Biochemist: A phenylalanine on a target helix sits amid this site, flanked by a strand and charged loops. The target is septum formation protein Maf from Selenomonadales, and the binder is a 67-residue helical miniprotein.

The target sequence is MAIVLASASPRRRELLAQIGCGFTVVTSDIIEDNTQDIPPEQLVILQAKIKAQSVAAVVDRHDIVIGADTIVVLDGQVYGKPKDTHDAKCMLFSLSGREHKVITGIAVVTRDILLTDYEVTTVKMAELTAEDIQRYVISGEPMDKAGAYAIQGKGAVFIERIDGCYSNVVGMPLRKLAKLLAKVGVSVP

The starting binder is GKSIKEQLKELLKELIEEGEKIQKEKGPKEPPDRFIKQLKIDLKKGMSEEKLKIAVDYLREYIKEIQ

A model of the two together, with the target as the first chain:
Amino acid sequence: MAIVLASASPRRRELLAQIGCGFTVVTSDIIEDNTQDIPPEQLVILQAKIKAQSVAAVVDRHDIVIGADTIVVLDGQVYGKPKDTHDAKCMLFSLSGREHKVITGIAVVTRDILLTDYEVTTVKMAELTAEDIQRYVISGEPMDKAGAYAIQGKGAVFIERIDGCYSNVVGMPLRKLAKLLAKVGVSVP
Amino acid sequence: GKSIKEQLKELLKELIEEGEKIQKEKGPKEPPDRFIKQLKIDLKKGMSEEKLKIAVDYLREYIKEIQ
């Protein structure tokens, strides 16, 4: 029995390693679909489940597979990964000076068990100047991040405060993940 | 002269009208629909003068590229 992280995200690897969890990384070619036809909480759970199940199909049946999916929501609109630098600029402009929500779904898959949960955290972004936005977009950091920013990276300087789970904003709510792992016999740390 | 907020409203209207005239479907160089929707929401809630100025600059650049 091994723990498998079904995510290519370096941030999720760091988070899982942080809590002393031995694991391997296996990803799939699942294309993210952040449609607006279901509630955001259901969307991230669905995407986390799909990622975990796709990896579970190609690893040992006794392995425990962890999937996750993160979105940013402002005024009911979903902000996924930007398509290009222009989209990143638009996202950062929209989030500038506003409170938004970071919502991450998690899935833990083993044998015939599927466990899911989600976490919501409120984040206040400072009001950004046009130069702030341009410099940050040029850095390239936004391009693989929901909402075009990373709280664990250069984008940290844009965050005034959070209300909720920090690791959720990074990409995986560790307290809720620990609760799901306990249900399948894994204790962390 | 016109306030920055009034300038933004006029540019937003112009952008939408020019996009409709050129194509029935939006092309790859148009602003994302999400950005336009959020800008309309922000106009109703209010924005700082500095954020309004940035929005005006963004819309003017897009309109220039459509032409």
């Amino acid at each position: 029995m091994a723990i498998v992280l079904a995510s290519a995200s370096p941030r999720r690897r760091e988070l899982l390693a942080q809590i002393g969890c031995g694991f391997t990384v296996v990803t799939s070619d699942i294309i993210e679909d952040n449609t607006q036809d279901i509630p955001p909480e259901q969307l991230v759970i669905l995407q986390a489940k799909i990622k975990a199940q796709s990896v579970a199909a190609v690893v040992d049946r006794h392995d425990i597979v962890i999937g996750a999916d993160t979105i940013v929501v402002l005024d009911g609109q979903v902000y996924g990964k930007p398509k290009d630098t222009h989209d990143a600029k638009c996202m950062l402009f929209s989030l500038s000076g506003r409170e938004h929500k970071v919502i991450t779904g998690i899935a833990v898959v083993t044998r015939d068990i599927l466990l899911t949960d989600y976490e919501v955290t409120t984040v206040k972004m400072a009001e950004l100047t046009a130069e702030d936005i341009q410099r940050y977009v040029i850095s390239g950091e936004p391009m693989d991040k929901a909402g075009a920013y990373a709280i664990q990276g250069k984008g940290a300087v844009f965050i005034e405060r959070i209300d909720g789970c920090y690791s959720n904003v990074v990409g995986m709510p560790l307290r809720k993940l620990a609760k799901l792992l306990a249900k399948v016999g894994v204790s962390v740390p | 002269g016109k306030s920055i907020k009034e300038q933004l409203k006029e540019l937003l209207k112009e952008l939408i009208e020019e996009g409709e005239k050129i194509q029935k479907e939006k092309g790859p160089k148009e602003p994302p629909d999400r950005f336009i929707k959020q800008l309309k929401i922000d106009l109703k809630k209010g924005m700082s003068e500095e954020k309004l100025k940035i929005a005006v600059d963004y819309l003017r650049e897009y309109i220039k590229e459509i032409q």

Structural biologist: Every structure and outcome here is computed; none comes from a measurement.

Biochemist: The first design combines binder mutations P31Q, R34L and Q38M. P31 has no steady contact. R34 lies against target Q77 and Y79, with a backbone hydrogen bond to Q77 and a salt bridge to D87. Q38 touches target L74 and S94 and hydrogen-bonds to D75, Q77 and Y79. What does this do to the complex's strength?

Structural biologist: Nothing notable is predicted, so the starting binder remains the parent, the best design so far. Q31 makes no steady contact, L34 keeps only Q77, and M38 rests against L74, D75, Q77 and Y79. The contacts don't explain why losing those polar interactions costs so little.

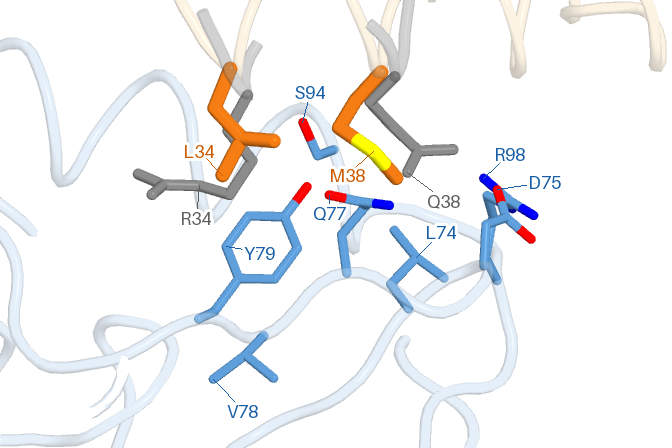
Binder mutations Q38M and R34L near target D75, Q77 and Y79, with old side chains gray, new ones orange and target residues blue. The close-ups each come from a single predicted structure, whose polar contacts are dashed; the text counts only contacts that most of the models share.

Biochemist: Q38M alone replaces that hydrogen-bonding glutamine on helix 2. Is binding diminished?

Structural biologist: Yes, predicted binding is diminished, and the parent stays. M38 touches target L74, D75 and Q77 without hydrogen bonds, so it probably leaves polar groups unsatisfied. The accompanying mutations in the previous design apparently offset that cost.

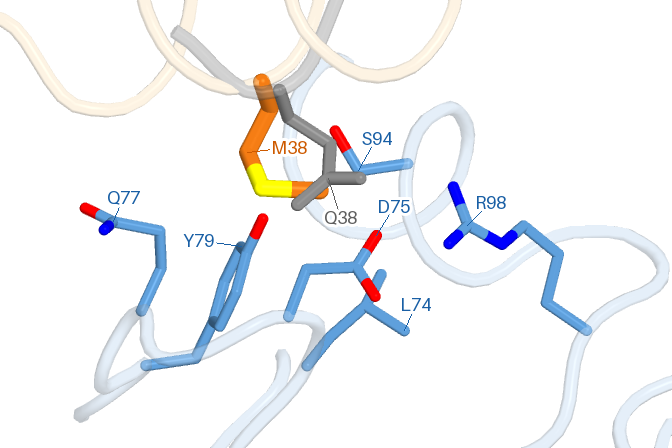
Q38M beside target L74, D75, Q77 and Y79.

Biochemist: Binder D42, on helix 2, pairs with target R98 but sits near the negative D75. Is D42E likely to hurt the interaction?

Structural biologist: No, it is expected to stay about the same, and the mutation is set aside. The longer glutamate keeps both the salt bridge and the like-charge neighbor, presumably preserving the balance.

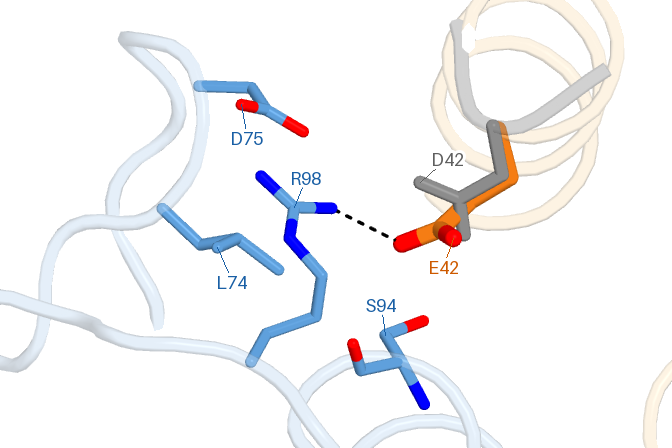
D42E with target D75 and R98.

Biochemist: Binder A55, on helix 3, rests against that target phenylalanine, F93. Which way does binding move with A55Y, if at all?

Structural biologist: Sharply downward in the prediction, so alanine stays. Y55 loses F93 and hydrogen-bonds to target R98, while binder I54 loses target T129 and A130. The ring probably cannot fit where the methyl group did and displaces the helix.

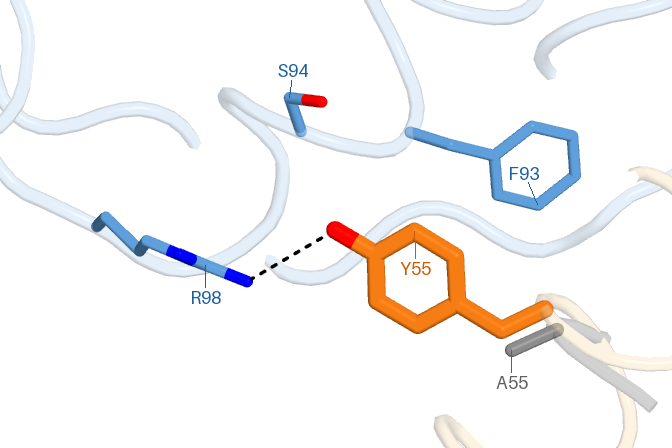
A55Y near target F93, S94 and R98.

Biochemist: Binder K51, also on helix 3, touches target F93 and hydrogen-bonds to the backbone of F93, S94 and S96. With K51N, would the complex be more or less stable?

Structural biologist: More stable, as modelled, and this becomes the parent. N51 keeps the F93 contact without those hydrogen bonds, and binder M47 now reaches F93 too, although binder S48 loses its bond to target E127. The shorter, neutral side chain may let the neighboring loop settle against the ring.

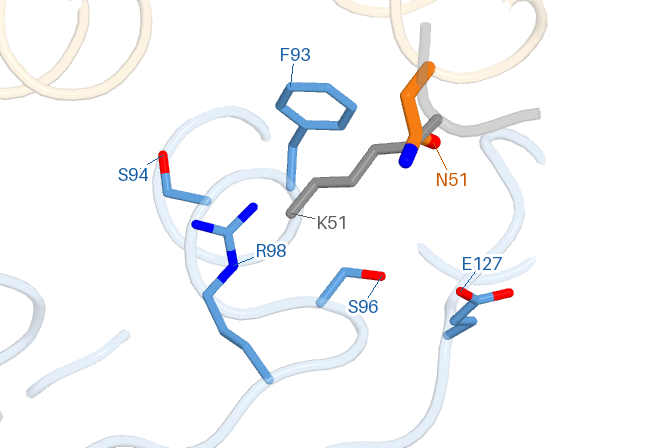
K51N with target F93, S94, S96 and E127.

Biochemist: In this parent, E61 on helix 3 touches and hydrogen-bonds to target H86 and forms a salt bridge with K89. If the binder carried E61L, would binding get stronger?

Structural biologist: No, predicted binding stays about the same, and E61 is retained. Leucine still touches H86, though binder Y62 no longer does. The lost polar interactions may be worth little because water competes for them.

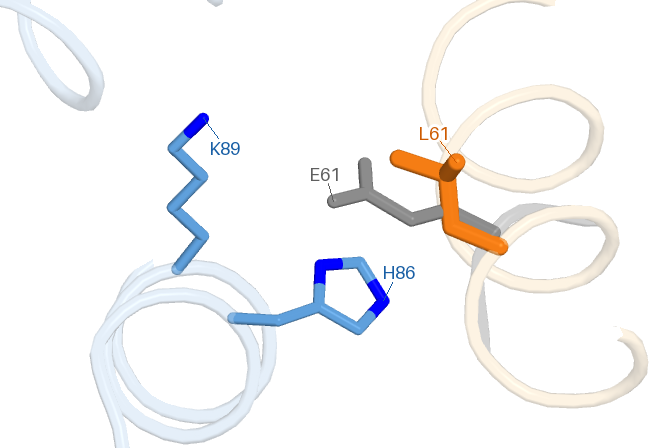
E61L beside target H86 and K89.

Biochemist: Binder M47, in the loop before helix 3, leans on target F93. What does M47I do to the complex's strength?

Structural biologist: Nothing notable in the prediction, so methionine stays. The shorter, branched isoleucine only grazes F93, suggesting that this contact alone doesn't account for the gain with K51N.

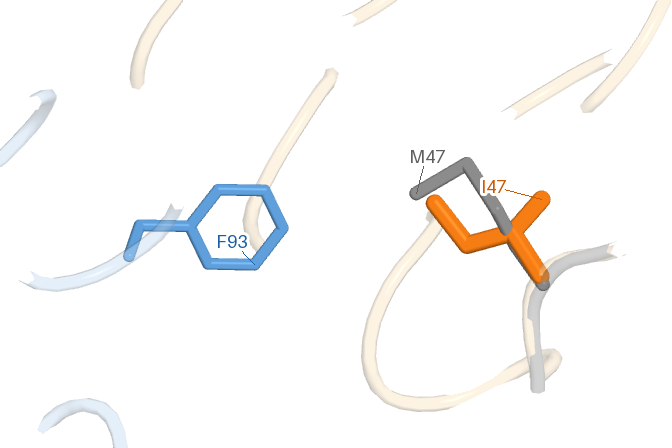
M47I next to target F93.

Biochemist: Next come E6K, D42N and K45R together. Binder E6, on helix 1, has no steady contact. On helix 2, D42 pairs with target R98 near D75, while K45 pairs with D75 near R98. Is binding diminished?

Structural biologist: No, it is predicted to be enhanced, and all three enter the parent. K6 makes no steady contact, N42 brushes target F93 and R98, and R45 lies against R98 despite their shared charge. Neutralizing position 42 may relieve repulsion from D75, and arginines can stack their flat ends, but no single mutation can take the credit.

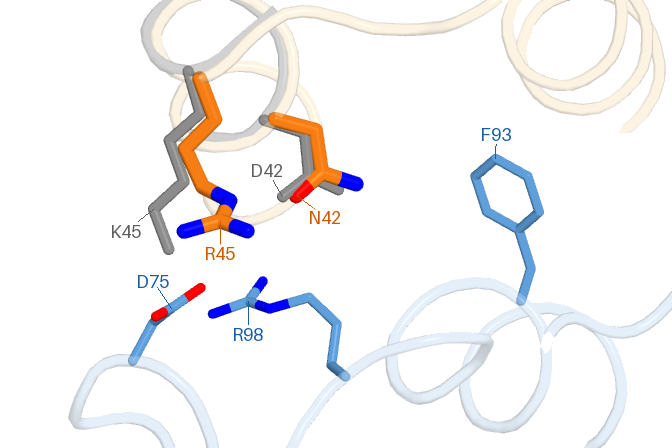
D42N and K45R with target D75, F93 and R98.

Biochemist: Binder Q38 still hydrogen-bonds to target D75, Q77 and Y79. Is Q38Y likely to hurt?

Structural biologist: Yes, it is predicted to hurt badly, and glutamine stays. Y38 merely rests against Y79, while binder R34 and Y58 also lose contacts. A rigid ring probably cannot reproduce the amide's hydrogen-bond geometry, even with a hydroxyl at its tip.

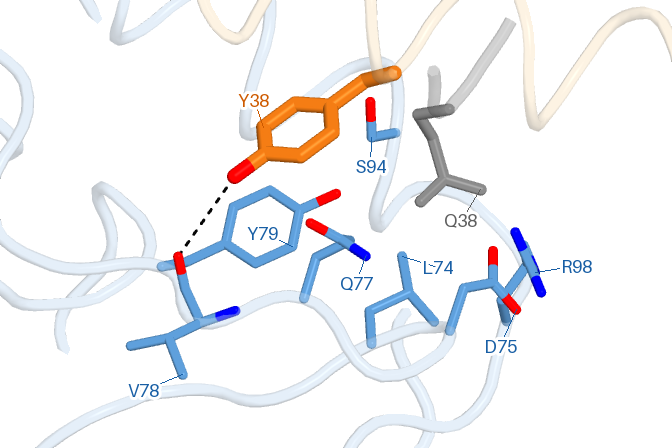
Q38Y among target D75, Q77 and Y79.

Biochemist: Binder E65, near the end of helix 3, touches target H86 and lies close to the negative D84. In which direction does E65S move binding?

Structural biologist: Neither, by the prediction, so the parent is unchanged. Serine has no steady contact. Losing the packing may cancel the relief of repulsion, or both may be minor.

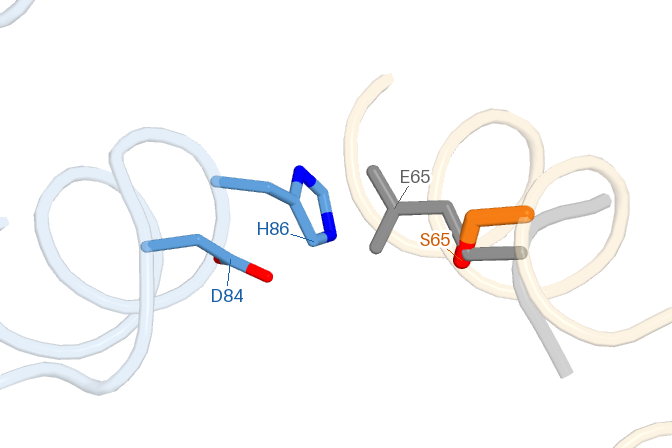
E65S near target D84 and H86.

Biochemist: Now take F35Y, Q38F and E65A. Binder F35, on helix 2, sits against target C90 and F93; Q38 bonds to D75, Q77 and Y79; E65 touches H86. Would the complex be more or less stable?

Structural biologist: Less stable, as computed, and none is kept. Y35 retains its partners, A65 loses contact, and F38 trades the hydrogen bonds for contact with target L74, F93 and S94. The single substitutions at 38 make Q38F the likeliest cause, though this design doesn't isolate it.

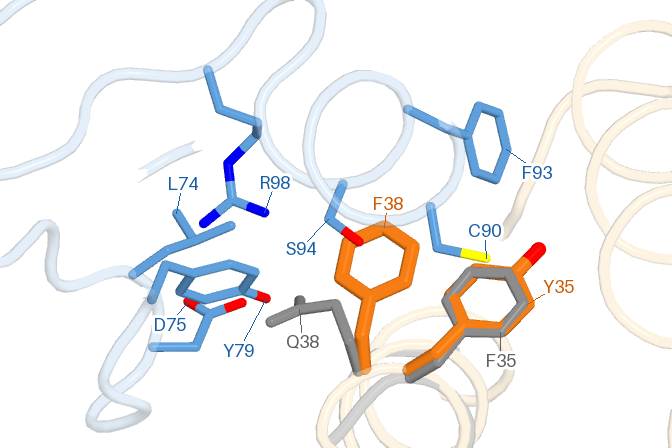
Q38F and F35Y with target L74, C90, F93 and S94.

Biochemist: Neither binder K2, in the opening loop, nor D33, on helix 2, steadily touches the target. With K2P and D33Q, would binding get stronger?

Structural biologist: Yes, it is predicted to strengthen, and both join the parent. Neither new residue makes steady contact, but binder P31 now meets target K83 and D87, and Y58 settles against H86. Binder E61 loses its salt bridge, and E65 its H86 contact. A subtle change in shape or docking is possible, but the contacts offer no direct explanation.

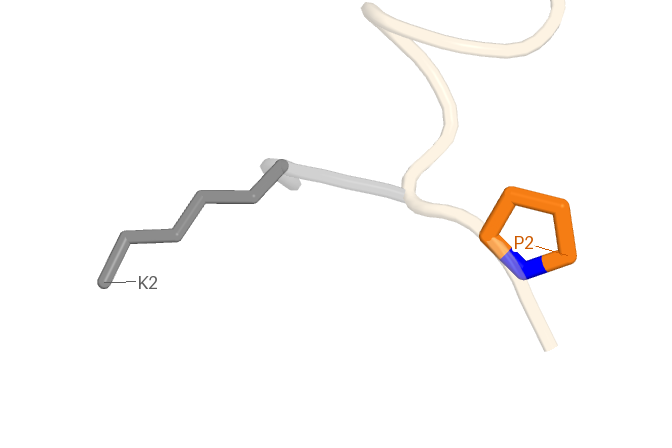
K2P, with the old binder laid onto the new pose and no target residue close enough to draw.

Biochemist: On helix 2, binder R34 engages target Q77, Y79 and D87, and K37 touches Q77. What do R34Q and K37I do to the complex's strength?

Structural biologist: They weaken it greatly in the prediction and are dropped. I37 still touches Q77. Q34 keeps Y79 and bonds to the backbone of target V78, but loses Q77 and D87. Removing two positive charges near acidic target residues may be costly, although the D87 bridge also disappears in the first design without a net penalty.

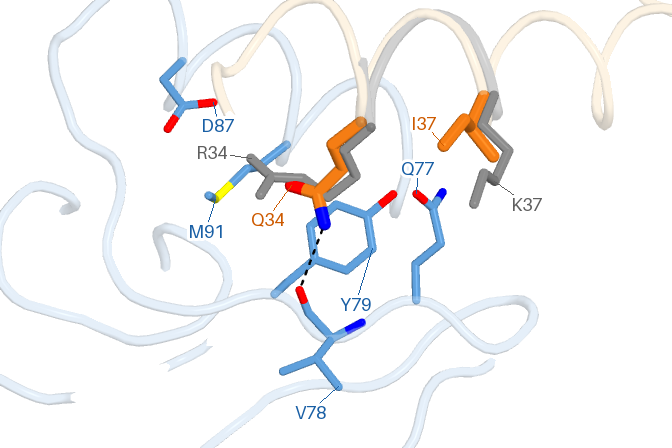
R34Q and K37I near target Q77, V78, Y79 and D87.

Biochemist: Binder P31, on helix 2, touches target K83 and D87. Y58, on helix 3, lies against H86, K89, C90 and F93, with a backbone hydrogen bond to H86. Is binding diminished with P31H and Y58F?

Structural biologist: Yes, modelled binding is diminished, so the parent stands. F58 preserves the tyrosine's contacts, while H31 keeps only D87, and binder N51 loses a hydrogen bond it has acquired to target E127. Either proline's rigidity or tyrosine's hydroxyl could matter; the pair can't be separated here.

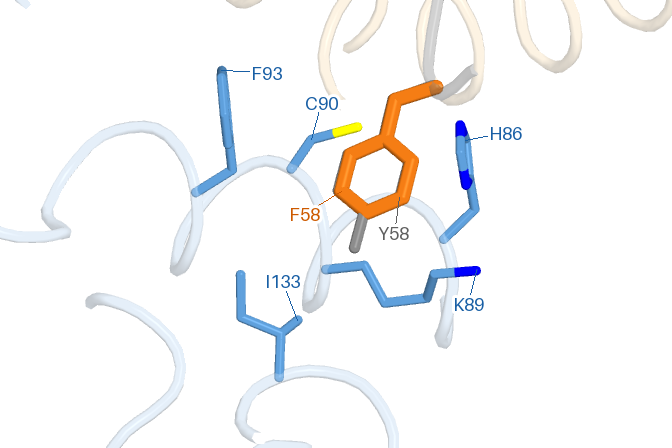
Y58F against target H86, K89, C90 and F93.

Biochemist: R34K replaces the binder arginine that meets target Q77, Y79 and D87. Is that likely to hurt?

Structural biologist: No, the predicted interaction stays about the same, and arginine remains. Lysine keeps Y79 and the backbone hydrogen bond to Q77, and adds a bond to the V78 backbone. The D87 bridge and binder N51's bond to E127 disappear, so neither seems essential.

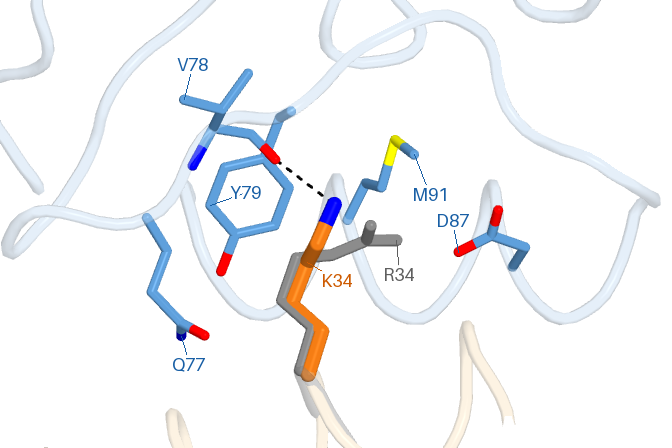
R34K beside target Q77, V78, Y79 and D87.

Biochemist: Which design is best overall?

Structural biologist: The one carrying K2P, E6K, D33Q, D42N, K45R and K51N. It is predicted to be far better than the start, with a confidently modelled interface.

Its sequence is GPSIKKQLKELLKELIEEGEKIQKEKGPKEPPQRFIKQLKINLKRGMSEENLKIAVDYLREYIKEIQ

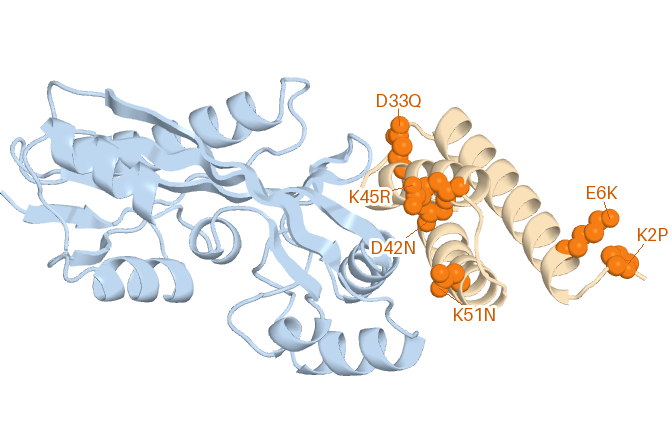
The whole final complex, with the target pale blue, the binder pale orange and side chains that differ from the start as orange spheres.

Biochemist: What does this target want from a binder?

Structural biologist: The predictions favor a largely nonpolar cover over target F93 and C90, supplied by binder F35, I54, A55, Y58 and Y62, with a small side chain at 55 and asparagine over lysine at 51. Against target D75, Q77 and Y79, they favor a hydrogen-bonding glutamine at 38, with arginine or lysine at 34. Near target R98, N42 and R45 are favored as part of a set with K6. P2 and Q33 help as a pair without steady contact, while positions 47, 61 and 65 tolerate the single changes tried.

They disfavor a bulky ring at 55, aromatics or a lone change to methionine at 38, and the pairs R34Q with K37I and P31H with Y58F. Overall, they reward a close fit around F93 and a polar match at the strand more than any individual salt bridge.